# A Nanobody Against a Proteasome Assembly Chaperone Family Protein

The surface covered by this nanobody was largely helical, bordered by strands and loops, and it mixed nonpolar side chains with polar and charged ones. It belonged to a proteasome assembly chaperone family protein from the TACK group of archaea.

Target sequence: MGWMKIIELSKPLGAEIAIIGFPGVANVGEQVITYLVREKNAIPIARIYSEYLVFPNNMVGISVTEDGKFLLPSVSIFQLRDPPLLLVTSDVQPLAWGAMEIANEIMRILSGLGVRRVIVITGFVEESAAGKVIAFGTDNELLDAFLKANAVKEDLIKVVVGLAGSVLGMAKIRGIKSLVLSGVSPDYSPDPRAAKSVLLSLDAVFSLGLDFESLDRQIEEIDKIKSEILKEIERRLREEQGFQGEEIGSAEYVG

Starting nanobody: EVQLVESGGGVVQPGGSLRLSCAASGFTGLIHRMYWYRQAAGIERELIASIGYFVSKDYVDSVKGRFTISRDNSENTMYLQMNSLRAEDTGLYYCAAKEAVSGPTLETFLYWGQGTLVTVSS

This is the structural model for those sequences.
């Protein structure tokens, strides 16, 4: 068992349901949890530190906040009071050989706080289904609620990888019912639109009363940036095709 | 066809209790939130309590501690337990339900029952 330290930050209320999302495909999981924490003022109750929580490409280090504080990568657990929910996210994906140990510790803590059902938020890339939310899992009551709201039942997802998959495996071993909500994105880029689709489903089922103004601004900015990048790519391709066709007779397209 | 049917209204003395029921039928989507409204003679219909699909409950201050809202999702039925009733609680009590339909945005549709009369008189 590797080095691990759990820091208790405040006294938890507990909850029957936890909602869990990590950095991953199109960053849907982490974006959903972070948005919930900020918009509903969820209170941090615990952090998990581990030798398996390192920056991408196995880089060991520390992050520096805007106000100059030094932070190690961690898993964070938050309490939402009304309705009572536990929220879980992380700064990074763990090293693969540590993922099950971290997931086991997450599920041990959640179970000790009264959790009997988990919702794991993921992303999925499928251009033809972008904007949809896919739902599946072992909790039939939660599944029915989300299918009635806006989710679809699709046989597209065969494997859930990373810490999310490890948490689902540990939930099964502990007899904790689970539901996966996957926000569908057209590509692997971070996708606030896919995150919003999941947040709309959560708001419908849990009556969270979410305000989407700041997320809608993020979506508009991403759309603008993508449009500008596509225009530049098309301009470069036209210049390269024109330059290739005029290469012998002209130098005016050098560039 | 979507229907909301209230029952349990009647005449009661001050300090007494009543339990209202609202049975929902014909909904194909999620009944996102259910509501009890009250309308006394000569005034506008007012929201008094609401309940979400899971765990979320709200009350207006004048009924807090006296009224309890609850919901049975398996039977699509909402209840209002009214205790310590006062003369000012007299009125028509309406059930309302908000069905959620999601697309690019969350769309909700509000449906109303016919109302049940509550009279608190000595």
């Amino acid at each position: 068992m590797g080095w691990m330290k759990i820091i208790e930050l405040s006294k938890p209320l507990g909850a029957e349901i936890a909602i869990i999302g990590f950095p991953g495909v199109a960053n849907v999981g982490e974006q959903v949890i972070t948005y919930l924490v900020r918009e509903k003022n969820a209170i941090p109750i615990a952090r998990i530190y581990s030798e398996y929580l390192v920056f991408p490409n196995n880089m060991v280090g520390i992050s520096v906040t805007e106000d100059g504080k030094f932070l190690l990568p961690s898993v964070s657990i938050f309490q939402l009071r009304d309705p009572p929910l536990l929220l879980v996210t992380s700064d990074v994906q763990p090293l693969a050989w540590g993922a099950m140990e971290i997931a086991n510790e997450i599920m041990r803590i959640l179970s000790g706080l009264g959790v009997r059902r988990v919702i794991v938020i993921t992303g999925f890339v499928e251009e033809s289904a972008a904007g949809k939310v896919i739902a599946f899992g072992t909790d039939n009551e939660l599944l029915d609620a989300f299918l009635k709201a806006n989710a679809v039942k699709e046989d597209l997802i065969k494997v859930v990888v990373g810490l999310a998959g490890s948490v689902l495996g540990m939930a099964k071993i502990r007899g904790i019912k689970s539901l996966v909500l996957s926000g569908v994105s057209p590509d692997y880029s971070p996708d606030p639109r896919a995150a919003k689709s999941v947040l709309l489903s959560l708001d419908a089922v849990f009556s969270l009363g979410l305000d989407f103004e700041s997320l809608d601004r993020q979506i508009e900015e991403i759309d603008k940036i993508k449009s500008e990048i596509l225009k530049e790519i098309e301009r470069r391709l036209r210049e390269e095709q024109g330059f290739q066709g005029e290469e012998i007779g002209s130098a005016e397209y050098v560039g | 066809e979507v229907q909301l049917v209230e029952s349990g209204g009647g005449v009661v003395q001050p300090g007494g209790s009543l339990r209202l029921s609202c049975a929902a039928s014909g909904f194909t989507g999620l009944i996102h939130r259910m509501y009890w409204y009250r309308q006394a003679a000569g005034i506008e219909r007012e929201l008094i309590a609401s309940i979400g699909y899971f765990v979320s409950k709200d009350y207006v201050d004048s009924v807090k501690g006296r009224f309890t809202i609850s919901r049975d999702n398996s039977e699509n039925t909402m209840y209002l337990q009214m205790n310590s009733l006062r003369a000012e609680d007299t009125g028509l009590y309406y059930c309302a339900a908000k069905e959620a339909v999601s697309g690019p945005t969350l769309e909700t549709f509000l449906y109303w029952g016919q109302g049940t009369l509550v009279t608190v008189s000595s």

All structures and effects on binding were computed, not measured. Each mutant was compared with the reference, meaning the best design up to that point. Edits were always in the binder, whose residues are numbered sequentially rather than by an antibody scheme.

## The three binding loops

The starting design had no reliable bound position, so its residues had no assignable contacts. The first mutant carried leucine in place of Ser56 in CDR2 and histidine in place of Ser102 in CDR3. These changes decreased the binder's predicted affinity. The mutant could not be placed reliably either, leaving the loss unexplained.

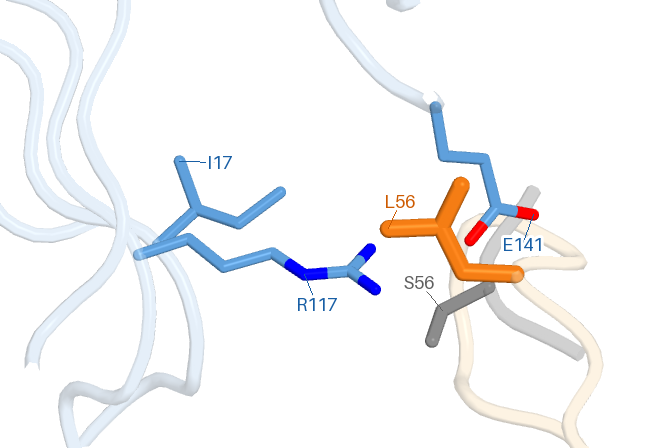
Leucine in place of Ser56 near target Ile17, Arg117 and Glu141, with the old binder laid onto the new pose (old side chain gray, new one orange, target residues blue). Throughout, dashed lines are the polar contacts of just the one model drawn; the description keeps to bonds found in a majority of the models.

The next mutant of the starting design had glutamine in place of Tyr53 in CDR2 and aspartate in place of Ser102. The pair was predicted to render the binder less potent than the reference. Again, no dependable complex emerged to suggest why.

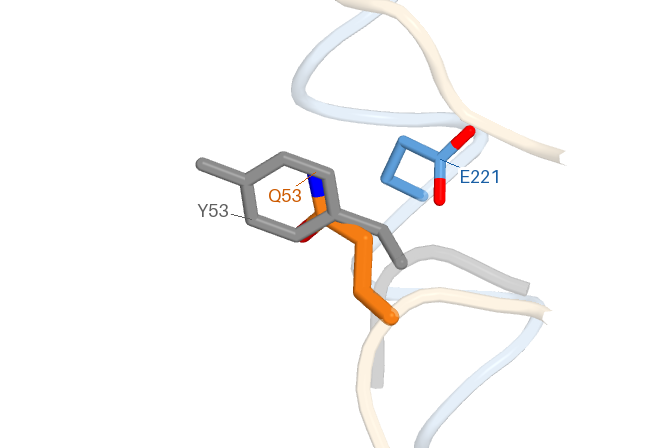
Glutamine in place of Tyr53 near target Glu221, with the old binder laid onto the new pose.

Phenylalanine in place of His32 in CDR1 was then combined with leucine in place of Ser102. With these edits, modelled binding was weaker than for the starting design, which remained the reference. The binding site was still undefined.

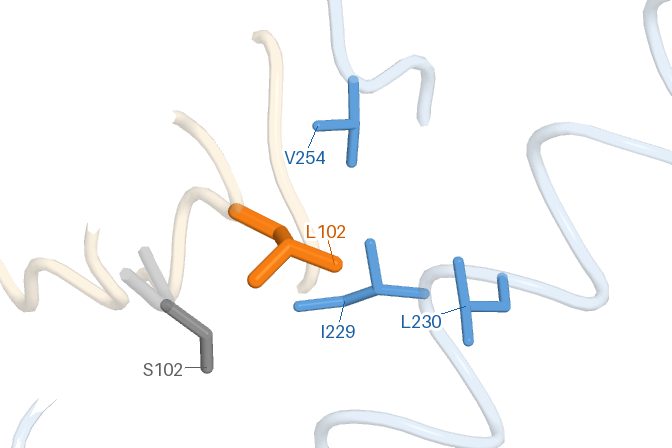
Leucine in place of Ser102 near target Ile229, Leu230 and Val254, with the old binder laid onto the new pose.

Another mutant had asparagine in place of His32 and lysine in place of Asp58 in CDR2. This combination greatly improved predicted binding and became the reference.

The binder now had a defined position. Its Asn32 rested against target Ala204 and hydrogen-bonded to that residue's backbone and to target Ser207, while its Lys58 formed a salt bridge with target Asp82. A compact amide suits exposed backbone, and the former aspartate may have been repelled by Asp82. Neither edit was tested alone, so the credit could not be divided.

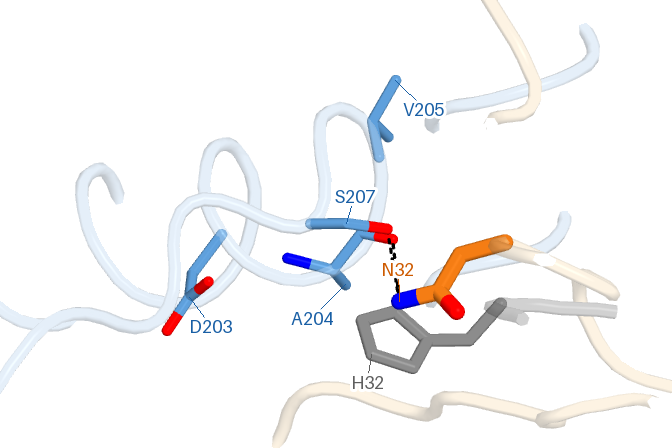
Asparagine in place of His32, with target Asp203, Ala204, Val205 and Ser207.

## CDR1 and CDR3 along the helices

Valine was put in place of Leu30, a CDR1 residue that lay against target Ala145, Lys148 and Val205. The change increased predicted affinity and was carried forward. Val30 met target Ala149 and Ala204 instead. Binder Asn32 lost hydrogen bonding to target Ser207 but gained packing against it and Val205, and binder Phe54 reached target Arg117. The shorter side chain probably let neighboring residues settle closer to the target.

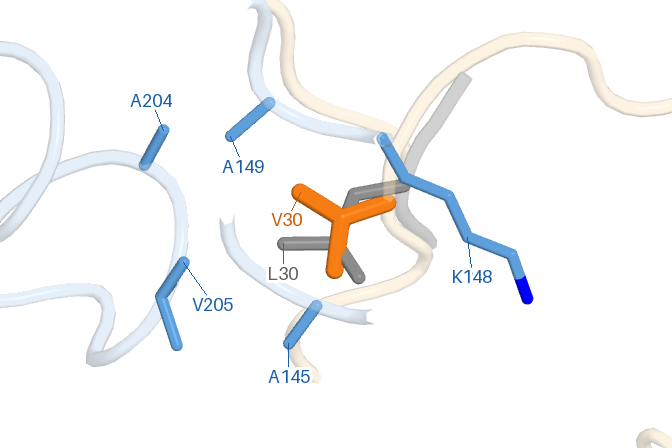
Valine in place of Leu30, among target Ala145, Lys148, Ala149, Ala204 and Val205.

The following mutant had valine in place of Asn32, methionine in place of Ser102 and valine in place of Pro104. Asn32 had bonded to the backbone of target Ala204. In CDR3, Ser102 had hydrogen-bonded to target Ala149 and Asn150 and leaned on Leu200, while Pro104 had grazed target Lys196 and Leu200.

The edits were predicted to make the binder far less potent, and were dropped. No reliable complex remained. Valine's side chain cannot hydrogen-bond, which made position 32 a plausible cause, although the CDR3 edits could have contributed.

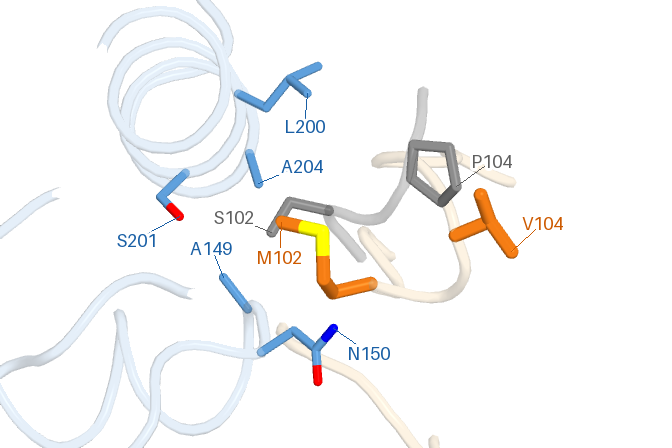
Methionine in place of Ser102 and valine in place of Pro104, laid onto the earlier pose near target Ala149, Asn150 and Leu200.

Aspartate was tried in place of Thr28, a CDR1 residue that only brushed target Lys148. With this edit, computed binding was about the same as for the reference, and threonine stayed. Asp28 made equally marginal contact and no salt bridge, suggesting that the opposite charges were too loosely associated to matter.

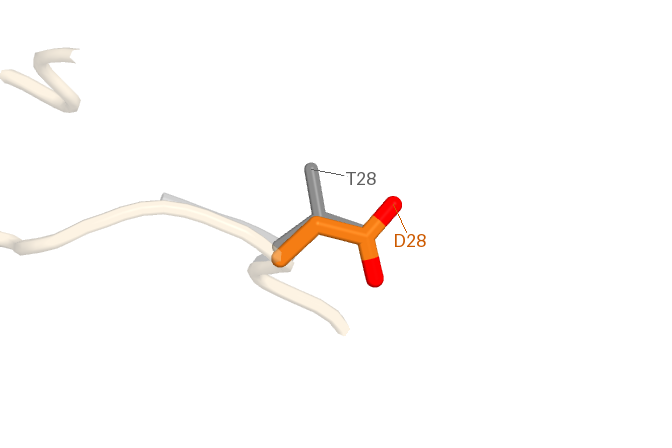
Aspartate in place of Thr28, with no target residue close enough to be drawn.

## CDR2 and the middle of CDR3

The next mutant had alanine in place of Tyr53, glycine in place of Ser56 and glycine in place of Pro104. Tyr53 had rested on target Ala145 and Ser56 on target Pro83, while Pro104 had skimmed the surface. The set improved predicted binding and became the reference.

Ala53, Gly56 and Gly104 made only glancing contact with target Val205, Pro84 and Leu200, respectively. These contacts did not explain the gain, although glycine may have allowed a more relaxed loop conformation.

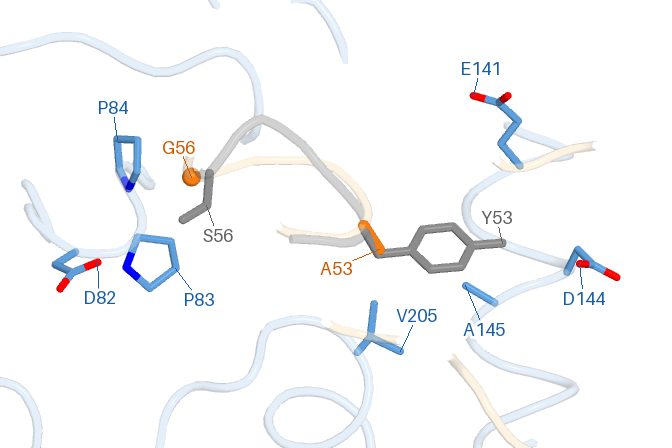
Alanine in place of Tyr53 and glycine in place of Ser56, near target Pro83, Pro84, Ala145 and Val205.

Two of those lightly engaged residues were then reverted, with tyrosine in place of Ala53 and proline in place of Gly104. The changes did not appreciably alter predicted affinity, so the reference stood. Both residues recovered their earlier contacts, and binder Val55 gained packing against target Pro84. This mutant differed from the previous reference only by Gly56, which therefore probably accounted for the preceding gain.

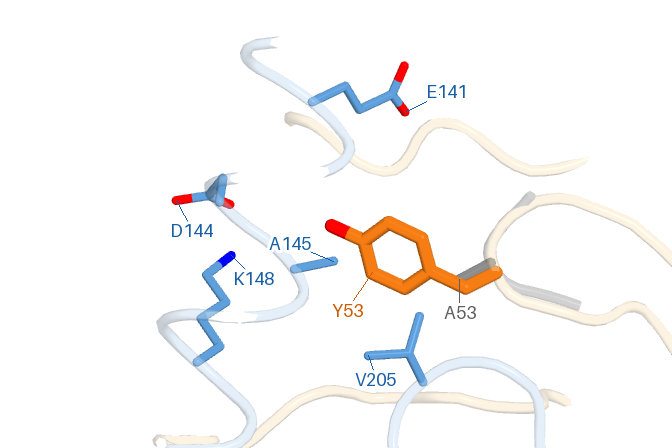
Tyrosine in place of Ala53, near target Glu141, Asp144, Ala145, Lys148 and Val205.

## The nonpolar patches and their polar borders

Leucine in place of Asn32 was paired with methionine in place of Val55. Asn32 had held the backbone of target Ala204, and Val55 in CDR2 had nestled against target Ile17, Pro83 and Phe206. The pair was expected to render the binder far less potent, and was not kept. The mutant lacked a trustworthy bound position. Leucine is close to asparagine in size but lacks its amide, and methionine may have been too long for the space around valine.

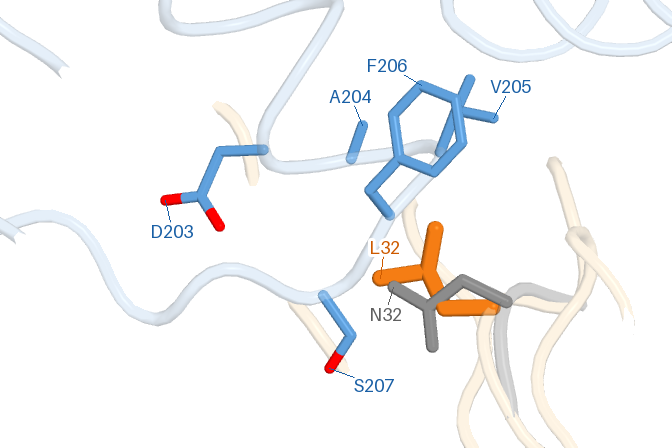
Leucine in place of Asn32, laid onto the earlier pose beside target Asp203 through Ser207.

Next came leucine in place of Ser102 with proline in place of Gly104. Ser102 had hydrogen-bonded to target Ala149 and Ser201 and pressed against target Leu200, which Gly104 scarcely reached. With these edits, modelled binding was stronger than for the reference, and both were carried forward.

Leu102 packed against target Ala149, Asn150, Leu200 and Ser201, whereas Pro104 had no persistent contact. Binder Val30 gained target Lys148, and both Val30 and Asn32 lost packing against target Ala204. Broader packing by leucine may have outweighed serine's hydrogen bonds, though proline could also have helped by stiffening the loop. Leu102 had earlier appeared in a poorer mutant alongside Phe32, so any benefit apparently depended on the rest of the interface.

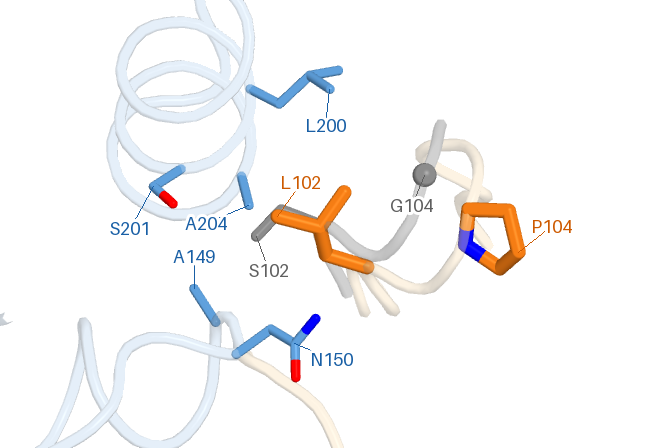
Leucine in place of Ser102 and proline in place of Gly104, with target Ala149, Asn150, Leu200 and Ser201.

A further mutant had leucine in place of Asn32, tryptophan in place of Val55 and lysine in place of Leu106. Asn32 had retained its backbone bond, Val55 had touched target Ile17, Pro83, Leu85 and Phe206, and Leu106 in CDR3 had covered target Asp203 and Ala204.

The set severely impaired predicted binding and was discarded. No contacts could be assigned with confidence. The missing amide, the bulky ring and the new charge at a packed position were all possible causes.

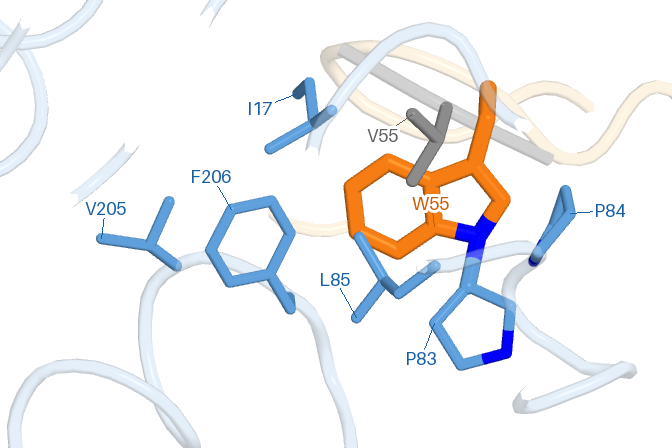
Tryptophan in place of Val55, with target Ile17, Pro83, Leu85 and Phe206.

Phenylalanine in place of Asn32 was combined with serine in place of Lys98 in CDR3. Both original residues had met target Ser207, Asn32 by packing and Lys98 through a hydrogen bond. The changes sharply decreased predicted affinity, and the reference stood. The binder could no longer be placed reliably, perhaps because phenylalanine could not bond to the backbone of target Ala204 and serine was too short to reach Ser207.

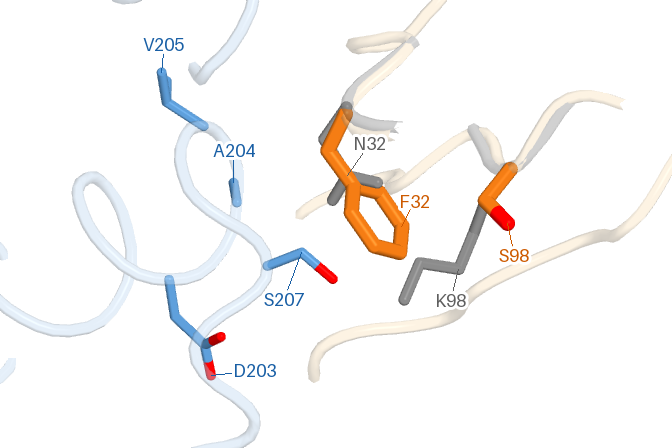
Phenylalanine in place of Asn32 and serine in place of Lys98, laid onto the earlier pose near target Ala204, Val205 and Ser207.

Another mutant carried tryptophan in place of Phe27, tyrosine in place of Lys58 and tyrosine in place of Gly103. Phe27 in CDR1 had lain against target Lys148, Lys58 had paired with target Asp82, and Gly103 in CDR3 had lacked a steady partner.

The edits were predicted to render the binder far less potent, and were not adopted. No dependable complex was found. Losing the salt bridge was a plausible reason, but added bulk in the other loops could also have disturbed the fit.

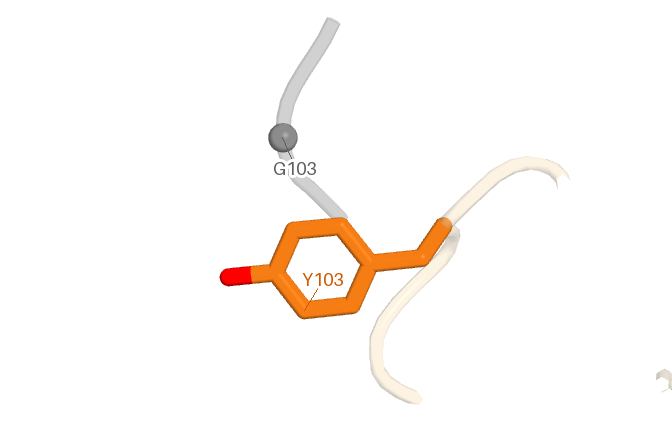
Tyrosine in place of Gly103, laid onto the earlier pose, with no target residue close enough to be drawn.

## The interface as a whole

The best design differed from the start by Val30, Asn32, Ala53, Gly56, Lys58 and Leu102. It had far stronger predicted binding and a confidently modelled interface.

Final nanobody: EVQLVESGGGVVQPGGSLRLSCAASGFTGVINRMYWYRQAAGIERELIASIGAFVGKKYVDSVKGRFTISRDNSENTMYLQMNSLRAEDTGLYYCAAKEAVLGPTLETFLYWGQGTLVTVSS

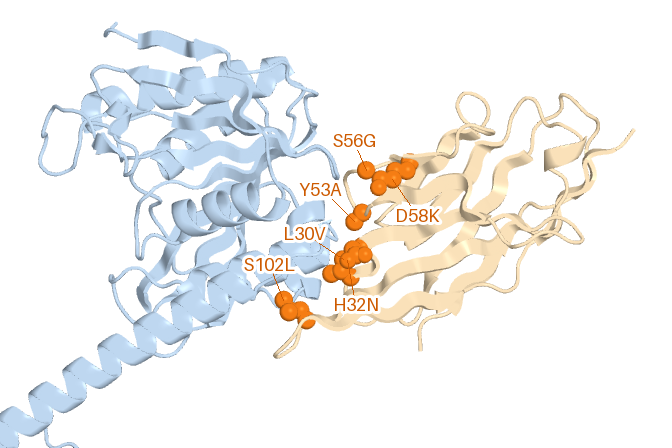
The final complex, with the target pale blue, the binder pale orange and side chains that differ from the start as orange spheres.

The predictions favored a binder with nonpolar packing from all three loops. In CDR2, Phe54 spanned a patch that included target Ile17, Leu142, Val205 and Phe206, with the compact Val55 beside it. Binder Phe27 and Val30 covered the helix around target Lys148, while binder Ala100, Leu102 and Leu106 lay along the helix bearing target Leu200 and Ala204.

The favored polar residues were a small amide at binder position 32 for the backbone of target Ala204, a positive side chain at 58 for target Asp82, and a long hydrogen-bond donor at 98 for target Ser207. Glycine appeared preferable at binder position 56, whereas 28, 53 and 104 seemed more tolerant.

The predictions argued against nonpolar replacements for Asn32, larger residues at 55, a charge at 106, and removal of Lys58 or Lys98. Each warning rested on combined edits, and the most consistent was to avoid losing Asn32.